# Substitutions in a nanobody against a hemerythrin-like protein

A cysteine, the only one in the target's sequence, sat on a helix just beyond a loop of one phenylalanine and two prolines. The target was a hemerythrin-like domain-containing protein from Oceanospirillales, possibly a single domain of it, and the binder was a 119-residue nanobody (VHH). Every structure and binding outcome described here was computed, not measured.

Target sequence: MANQLNPSVIPQVALDFMNEDHGEAVELVNQLLIAIESDSSTKVSELLKAFFEHNQEHFAREEEQMIRVNFPPYSCHKGEHERVLEEMKTVISEWEASEDRSALQSYLTDTVANWLVNHISTMDTVTAMFVRQHS

Starting nanobody: QVQLAETGGGLVQPGGARTLSCAASESIEHMYSVGWYRQAPGKPRELVAEIFPEYLIVYGDSLKGRFTISRDNAANTVNLQMNNLAPEDTALYYCNALIAGGHFGRIYWGQGTQVTVSS

Predicted complex (target, then binder):
Amino acid sequence: MANQLNPSVIPQVALDFMNEDHGEAVELVNQLLIAIESDSSTKVSELLKAFFEHNQEHFAREEEQMIRVNFPPYSCHKGEHERVLEEMKTVISEWEASEDRSALQSYLTDTVANWLVNHISTMDTVTAMFVRQHS
Amino acid sequence: QVQLAETGGGLVQPGGARTLSCAASESIEHMYSVGWYRQAPGKPRELVAEIFPEYLIVYGDSLKGRFTISRDNAANTVNLQMNNLAPEDTALYYCNALIAGGHFGRIYWGQGTQVTVSS
Repeated sequence: MANQLNPSVIPQVALDFMNEDHGEAVELVNQLLIAIESDSSTKVSELLKAFFEHNQEHFAREEEQMIRVNFPPYSCHKGEHERVLEEMKTVISEWEASEDRSALQSYLTDTVANWLVNHISTMDTVTAMFVRQHS
Repeated sequence: QVQLAETGGGLVQPGGARTLSCAASESIEHMYSVGWYRQAPGKPRELVAEIFPEYLIVYGDSLKGRFTISRDNAANTVNLQMNNLAPEDTALYYCNALIAGGHFGRIYWGQGTQVTVSS
């Protein structure tokens, strides 16, 4: 089933670069969902790598801002970023070993989609507001 | 597992006031942050106010100084005083808690309490 993430359910936060990065993350997820249904495993692997690298860089940009303003829950926010990146590495490794499209699709539509909405609505919203107010 | 229970919602006339309360099943003294969010129909959830340890409070932009968040560590509650309510304040209000631990934080949400401001 080709389930696309609806960009309109992703909250906007107080910092433009975060909103841009979140939009790109959603676009990559949706490109992956299409590729899983209709493209080669090589294309899926390339998109997964791009998705991982995008999130790694996005998280780094957020963390840099948190450090700059001495954001009190920095370690908790960074820890959630580390957890998600480790989970994603495991999923990529499992994909490379098995090319299980159903498992990857479930990861994207259930785990990633729910995490994006929840994380952006809470940790990112508060972080962005705090950074803006202390800039 | 932290459980959060919101109370205090209901129907309010424009210009009215309300206090929302969130009771936590574990000590809020040890949480990294606690706060209130709201979601109006057809809109994304937005920050109302978040309390960090000590005295740091962050308010959302749309409140115009009408709302005050506080916590009562002895009662183990997070309270939101809302004044001069307007129809645009109609929303489902959620309590939130962020708990830090080890390498990873955990986010907990209440079920929400409805505030409806008549137009």

Residues were numbered sequentially along each chain, not by an antibody scheme. The cysteine was target C76, the loop was F71, P72 and P73, and a second helical stretch, from about T122 to Q133, completed the site.

In the starting model, binder Y32 in CDR1 lay against target P73 and C76. In CDR2, binder F52 touched target F71, P73 and V126, while binder V58 rested on target M129 and F130. CDR3 reached target C76, G79, R83, T122 and M123, and framework D61 formed a salt bridge with target R132. Each mutant was built from, and compared with, the current lead, meaning the best design up to that point.

## L56V and R106Y

Computationally, the binder carrying L56V in CDR2 and R106Y in CDR3 bound more favorably than the starting design. Binder L56 had touched target P72 and F130, and the shorter valine kept only P72. Position 106 had no stable contact as either arginine or tyrosine.

The binder shifted on the target. Its V58 gained target V126, its L47 left M129, and its F104 left G79 and R83. These contacts did not readily explain the improvement, and neither substitution could be credited alone. Both were carried forward as the current lead.

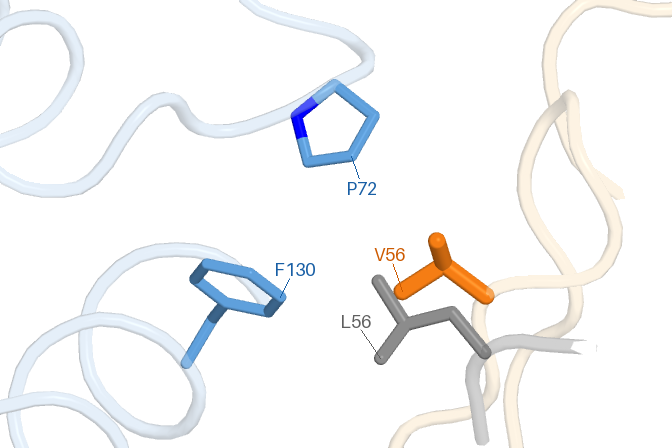
Binder L56V near target P72 and F130, with the old side chain in gray, the new one in orange and target residues in blue. Dashes in these pictures mark polar contacts in a single prediction; the text follows the consensus of the predictions, so the two can differ.

## V56Y and G102Y

With V56Y and G102Y in place, the binder was predicted to fall far short of the current lead. Binder V56 had rested on target P72, whereas G102 in CDR3 had no regular partner. The mutant could not be placed reliably on the target. A bulky ring may have crowded the target loop, or CDR3 may have needed its flexible glycine. Both substitutions were dropped.

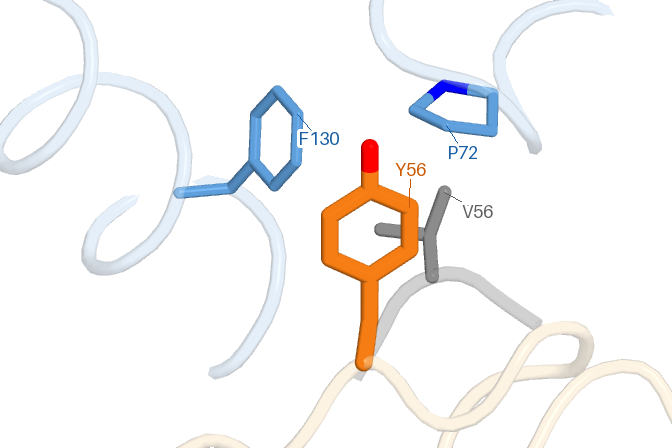
Binder V56Y, shown with target P72 and F130.

## P53M

With P53M, the modelled binder held the target less firmly. Binder P53 had made no lasting contact, and the mutant's binding position was uncertain. Because proline restricts the backbone, it may have shaped CDR2 for its neighbor F52. The proline was retained.

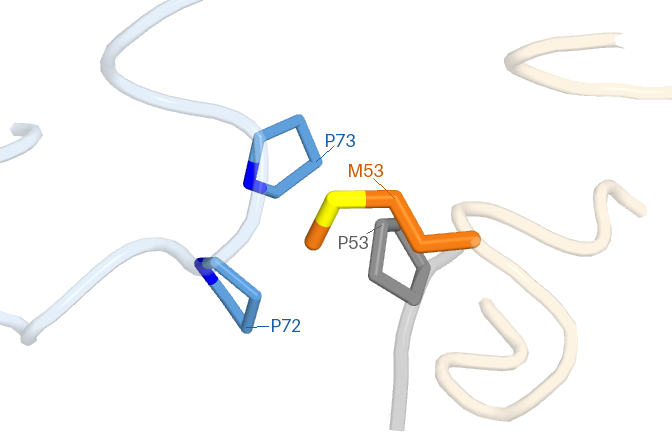
Binder P53M beside target P72 and P73.

## F52Y

F52Y in the binder greatly weakened predicted binding. In the current lead, binder F52 lay against target P73 and V126, both nonpolar. Tyrosine adds only a hydroxyl, but that group needs room and, when buried, a hydrogen-bond partner. The site may have offered neither, although no dependable pose emerged to confirm this. Phenylalanine stayed.

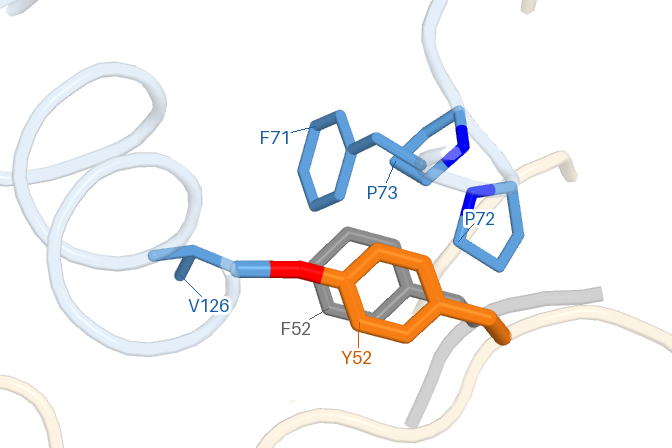
Binder F52Y among target F71, P72, P73 and V126.

## Y32F and F52Y

The mutant combining Y32F and F52Y was predicted to bind less strongly than the current lead. It removed a hydroxyl from the binder ring touching target P73 and C76, and added one to the ring touching P73 and V126. The setback was smaller than with F52Y alone, but neither mutant had a trustworthy pose, so the difference had no clear structural explanation. The pair was discarded.

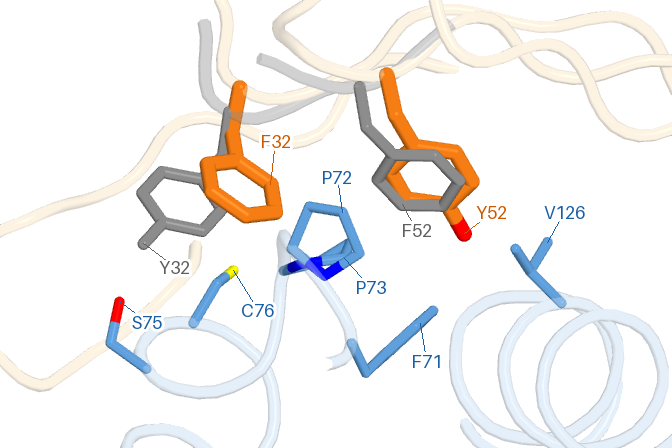
Binder Y32F and F52Y, with target F71, P72, P73, S75, C76 and V126.

## Y32E and A100K

The computed binding of the Y32E and A100K mutant far surpassed that of the current lead. Binder Y32 had covered target P73 and C76, whereas glutamate touched only C76. In CDR3, A100 had merely grazed C76. The longer lysine packed against it and formed a hydrogen bond with target S75, a fitting use of a hydrocarbon stem with a polar tip.

The binder also repositioned. Its F52 added target P72 and F130, and its L98 exchanged M123 for P73, while V56 lost P72 and V58 lost V126. Removing the ring at position 32 plausibly let F52 and L98 settle around the target's prolines, although this mutant could not separate the two substitutions. It became the current lead.

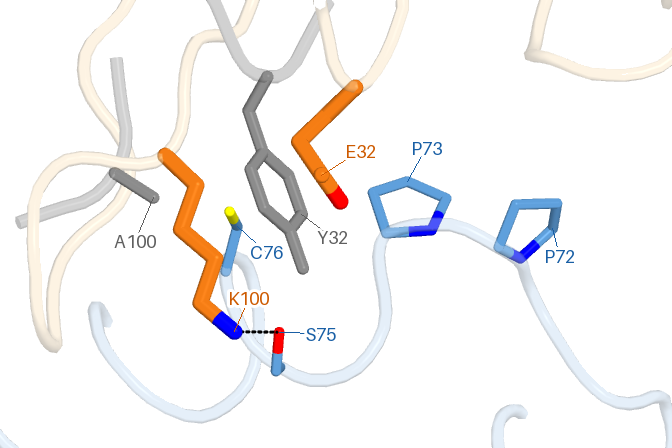
Binder Y32E and A100K near target P72, P73, S75 and C76.

## V58T and G105A

Computationally, the binder carrying V58T and G105A compared very poorly with the current lead. Binder V58 had packed against target F130 and Q133, and G105 in CDR3 had just brushed C76. No convincing pose was found for the mutant. Threonine may have put a hydroxyl where F130 favored a methyl group, or alanine may have strained CDR3. Neither was kept.

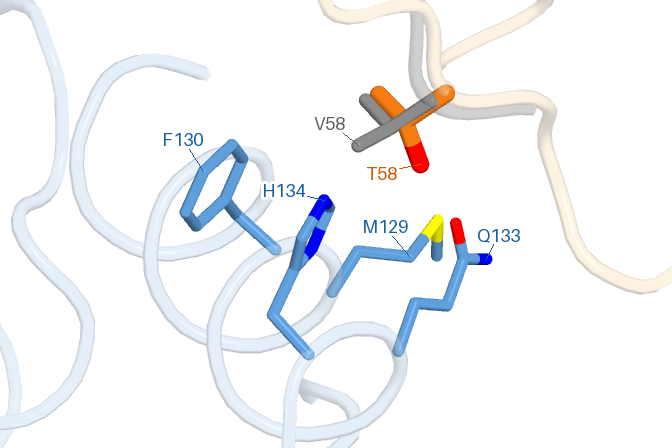
Binder V58T laid onto the earlier design's pose, with target M129, F130, Q133 and H134.

## G101P

With G101P in place, the binder underperformed the current lead in the prediction. Neither glycine nor proline at this CDR3 position touched the target consistently, so the effect was probably indirect.

Neighboring binder K100 lost its hydrogen bond to target S75, F52 lost F130, and L98 lost P73. New contacts from binder L47 to target M129, V56 to P72 and L98 to M123 apparently did not compensate. Proline may have held the loop in a less suitable shape, and glycine was retained.

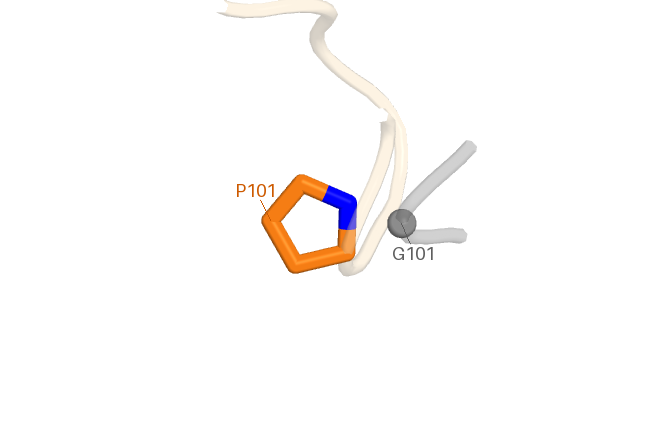
Binder G101P, with no target residue near enough to be drawn.

## E32Y

With E32Y, the binder was predicted to hold the target much less firmly. The restored tyrosine touched target P73 as well as C76, but the binder shifted. Its L98 lost both of those residues, and its K100 lost the hydrogen bond to S75.

This single reversal showed that glutamate was preferred to tyrosine when K100 was present. The ring seemed to compete with CDR3 for the same surface, so its extra contact came at a cost. E32 stayed.

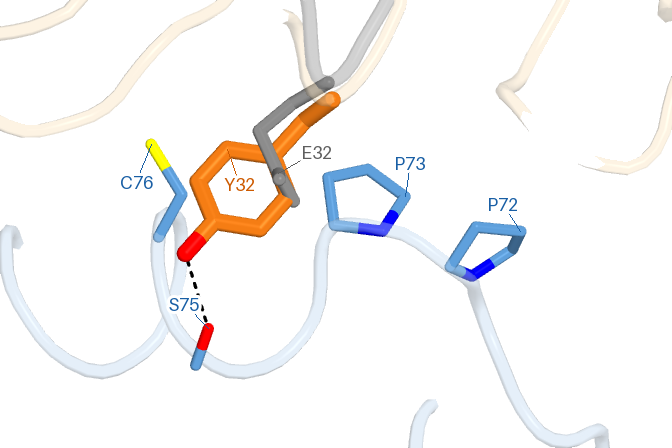
Binder E32Y beside target P72, P73, S75 and C76.

## F52L and L98Y

Together, F52L and L98Y in the binder weakened predicted binding. Binder F52 had spanned target F71, P72, P73, V126 and F130, whereas the smaller leucine reached only P73 and V126. At position 98 in CDR3, tyrosine kept target C76 but traded P73 for M123, and binder K100 stopped packing against C76.

Leucine was probably too small to span the nonpolar patch, although L98Y may have shared the blame. The current lead was unchanged.

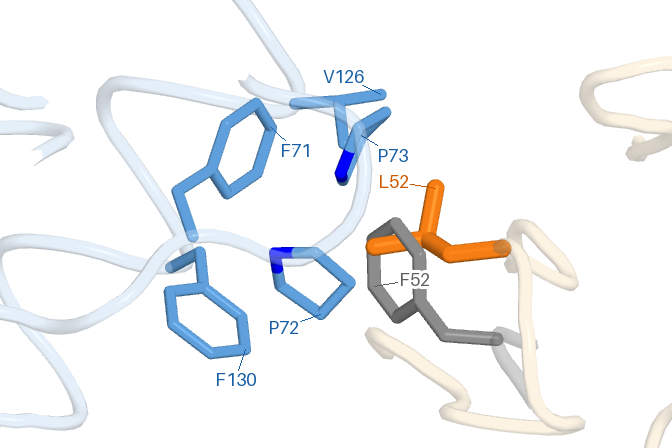
Binder F52L among target F71, P72, P73, V126 and F130.

## F52Y in the E32 and K100 background

In this newer background, the F52Y mutant was predicted to bind far less strongly than the current lead. This time a pose was available. The binder's tyrosine kept target P72 and P73 but lost F71, V126 and F130, and binder L98 also left P73.

The ring no longer bridged the target's loop and helix, which supported the inference that a hydroxyl fitted poorly here. F52 was again retained.

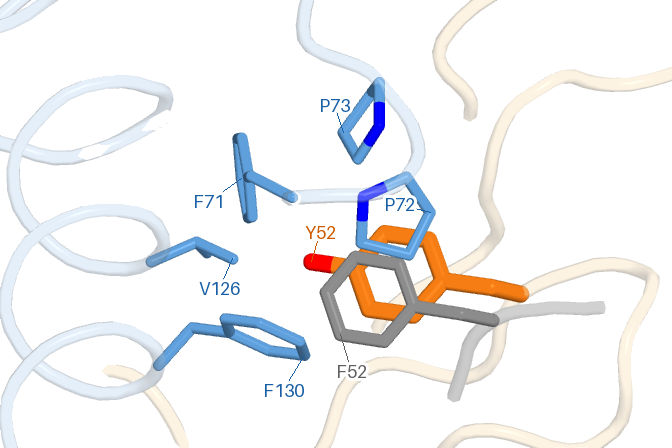
Binder F52Y, shown with target F71, P72, P73, V126 and F130.

## V58L

The modelled binding of the V58L mutant outperformed that of the current lead. Leucine preserved the contacts of binder V58 with target F130 and Q133 and added M129, while binder L47 lost target V126.

One extra carbon probably let the side chain cover more of this helix without bringing a polar group against methionine and phenylalanine. V58L was carried forward into the current lead.

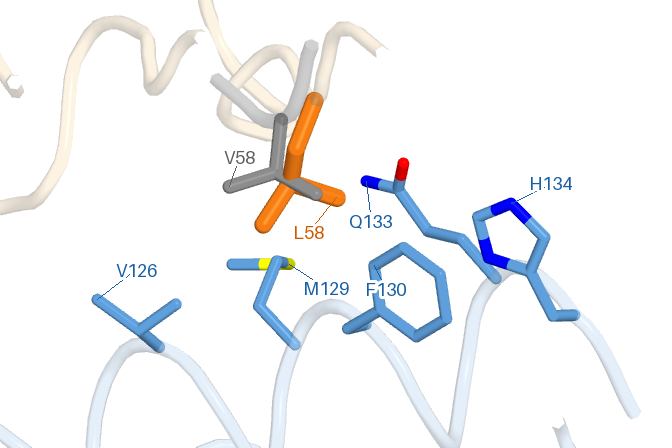
Binder V58L near target V126, M129, F130, Q133 and H134.

## E32Y and G101P

Computationally, the binder carrying E32Y and G101P bound far less favorably than the current lead. Tyrosine added target P73 and a hydrogen bond with S75 to glutamate's C76 contact. Binder P101 touched C76, unlike the glycine before it, and binder Y106 reached target E80.

However, binder L98 again lost target P73 and C76, and V56 lost F130. Each substitution had already been unfavorable alone, and the new contacts did not rescue the pair. Both were rejected.

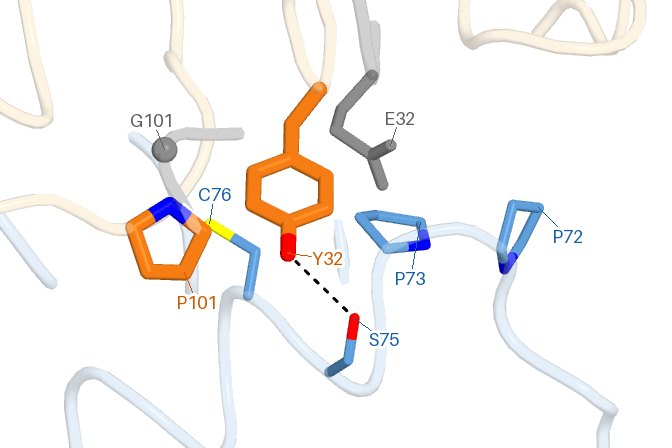
Binder E32Y and G101P, with target P72, P73, S75 and C76.

## E32Y and S33A

With E32Y and S33A in place, predicted binding fell well below that of the current lead. Binder Y32 touched only target C76, as glutamate had, and neighboring position 33 had no steady partner before or after.

Binder L98 lost target P73, F52 lost F71, and L58 lost Q133, although L47 gained V126, V56 gained P72 and L98 gained M123. The result resembled those of the earlier E32Y mutants, so tyrosine was the likelier cause. Neither substitution was adopted.

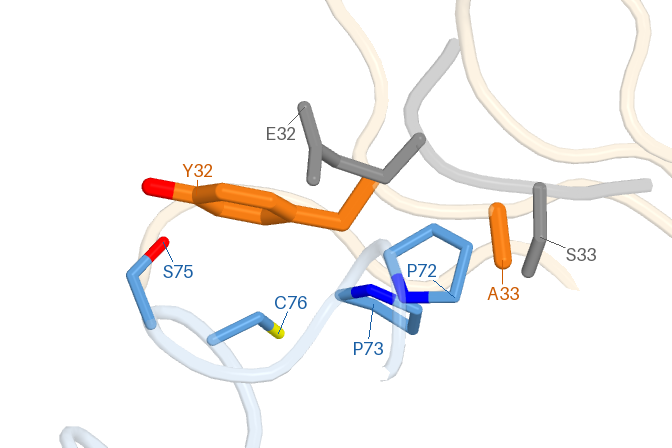
Binder E32Y and S33A near target P72, P73, S75 and C76.

## E32Y and P53M

With E32Y and P53M, the modelled binder held the target far less firmly. Binder E32 had touched target C76, while P53 had no stable contact. The mutant gave no reliable pose from which to read new contacts. Its outcome agreed with the earlier losses from each substitution alone, and the current lead stood.

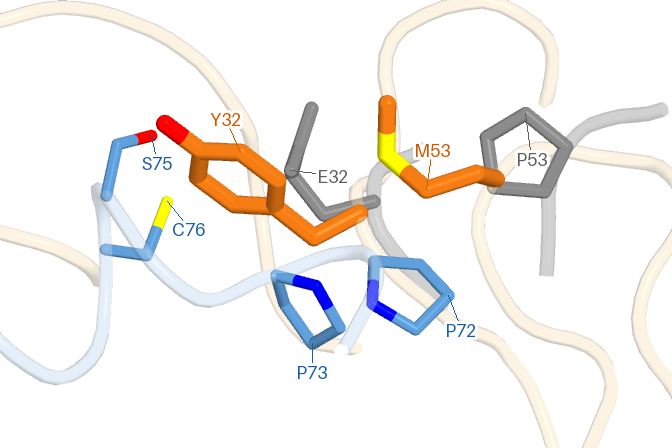
Binder E32Y and P53M laid onto the earlier design's pose, with target P72, P73, S75 and C76.

## L98M and H103Y

L98M and H103Y in the binder left predicted binding about where it was. Flexible methionine kept leucine's contacts with target P73 and C76 and added M123. Binder H103 in CDR3 had touched target G79 and formed a hydrogen bond with E82, whereas tyrosine made no lasting contact.

Binder E32 moved from target C76 to P72 and P73, and Y37 gained T122. Binder L58 and the backbone of Y59 both lost target Q133. Gains and losses may have cancelled, and the pair was not carried forward.

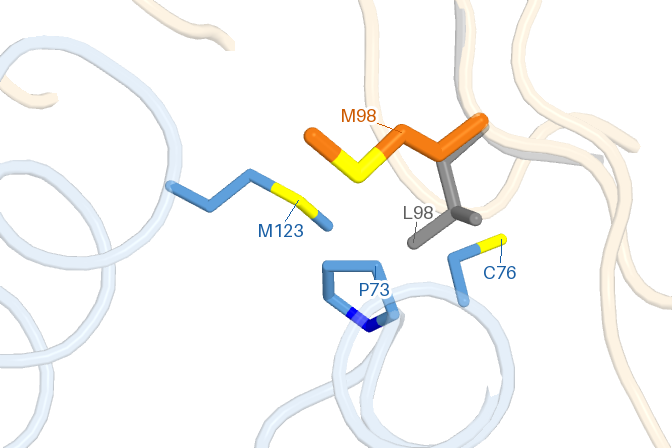
Binder L98M with target P73, C76 and M123, the old binder being laid onto the new pose.

## The resulting design

The best design overall was the lead established by V58L, carrying Y32E, L56V, V58L, A100K and R106Y. It was predicted to bind far better than the starting nanobody, with moderate confidence in the modelled interface.

Final nanobody: QVQLAETGGGLVQPGGARTLSCAASESIEHMESVGWYRQAPGKPRELVAEIFPEYVILYGDSLKGRFTISRDNAANTVNLQMNNLAPEDTALYYCNALIKGGHFGYIYWGQGTQVTVSS

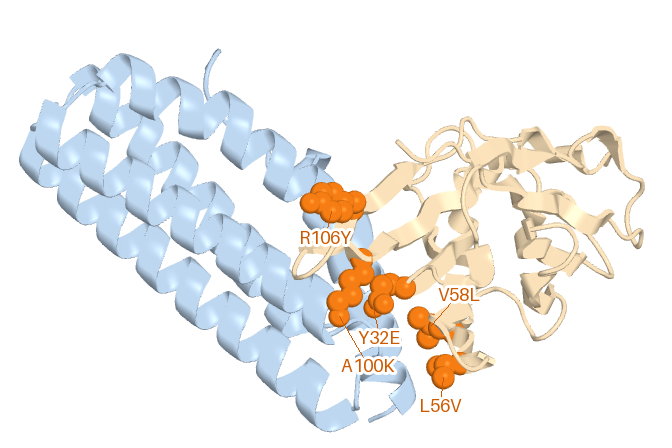
The whole final complex, with the target in pale blue, the binder in pale orange and side chains that differ from the start as orange spheres.

## What this target wanted from a binder

The predictions favored a nonpolar center in CDR2. Binder F52 joined target F71, P72 and P73 to V126 and F130, and leucine suited position 58 better than valine, reaching M129 as well as F130 and Q133. Binder V56 also lay against F130.

Around target C76, they favored glutamate at binder position 32, a flexible nonpolar side chain such as leucine at 98, and lysine at 100 reaching S75, although the lysine was never tested alone. At the edges, binder D61 paired with target R132, D61 and the Y59 backbone formed hydrogen bonds with Q133, and I107 and W109 covered T122. These edge residues were never varied.

The predictions argued most clearly against tyrosine at binder positions 52 and 32, and also against P53M and G101P, two backbone-altering substitutions at positions with no steady contact in the lead. V56Y, G102Y, V58T, G105A, F52L and L98Y were disfavored only in pairs, so the case against each remained less certain.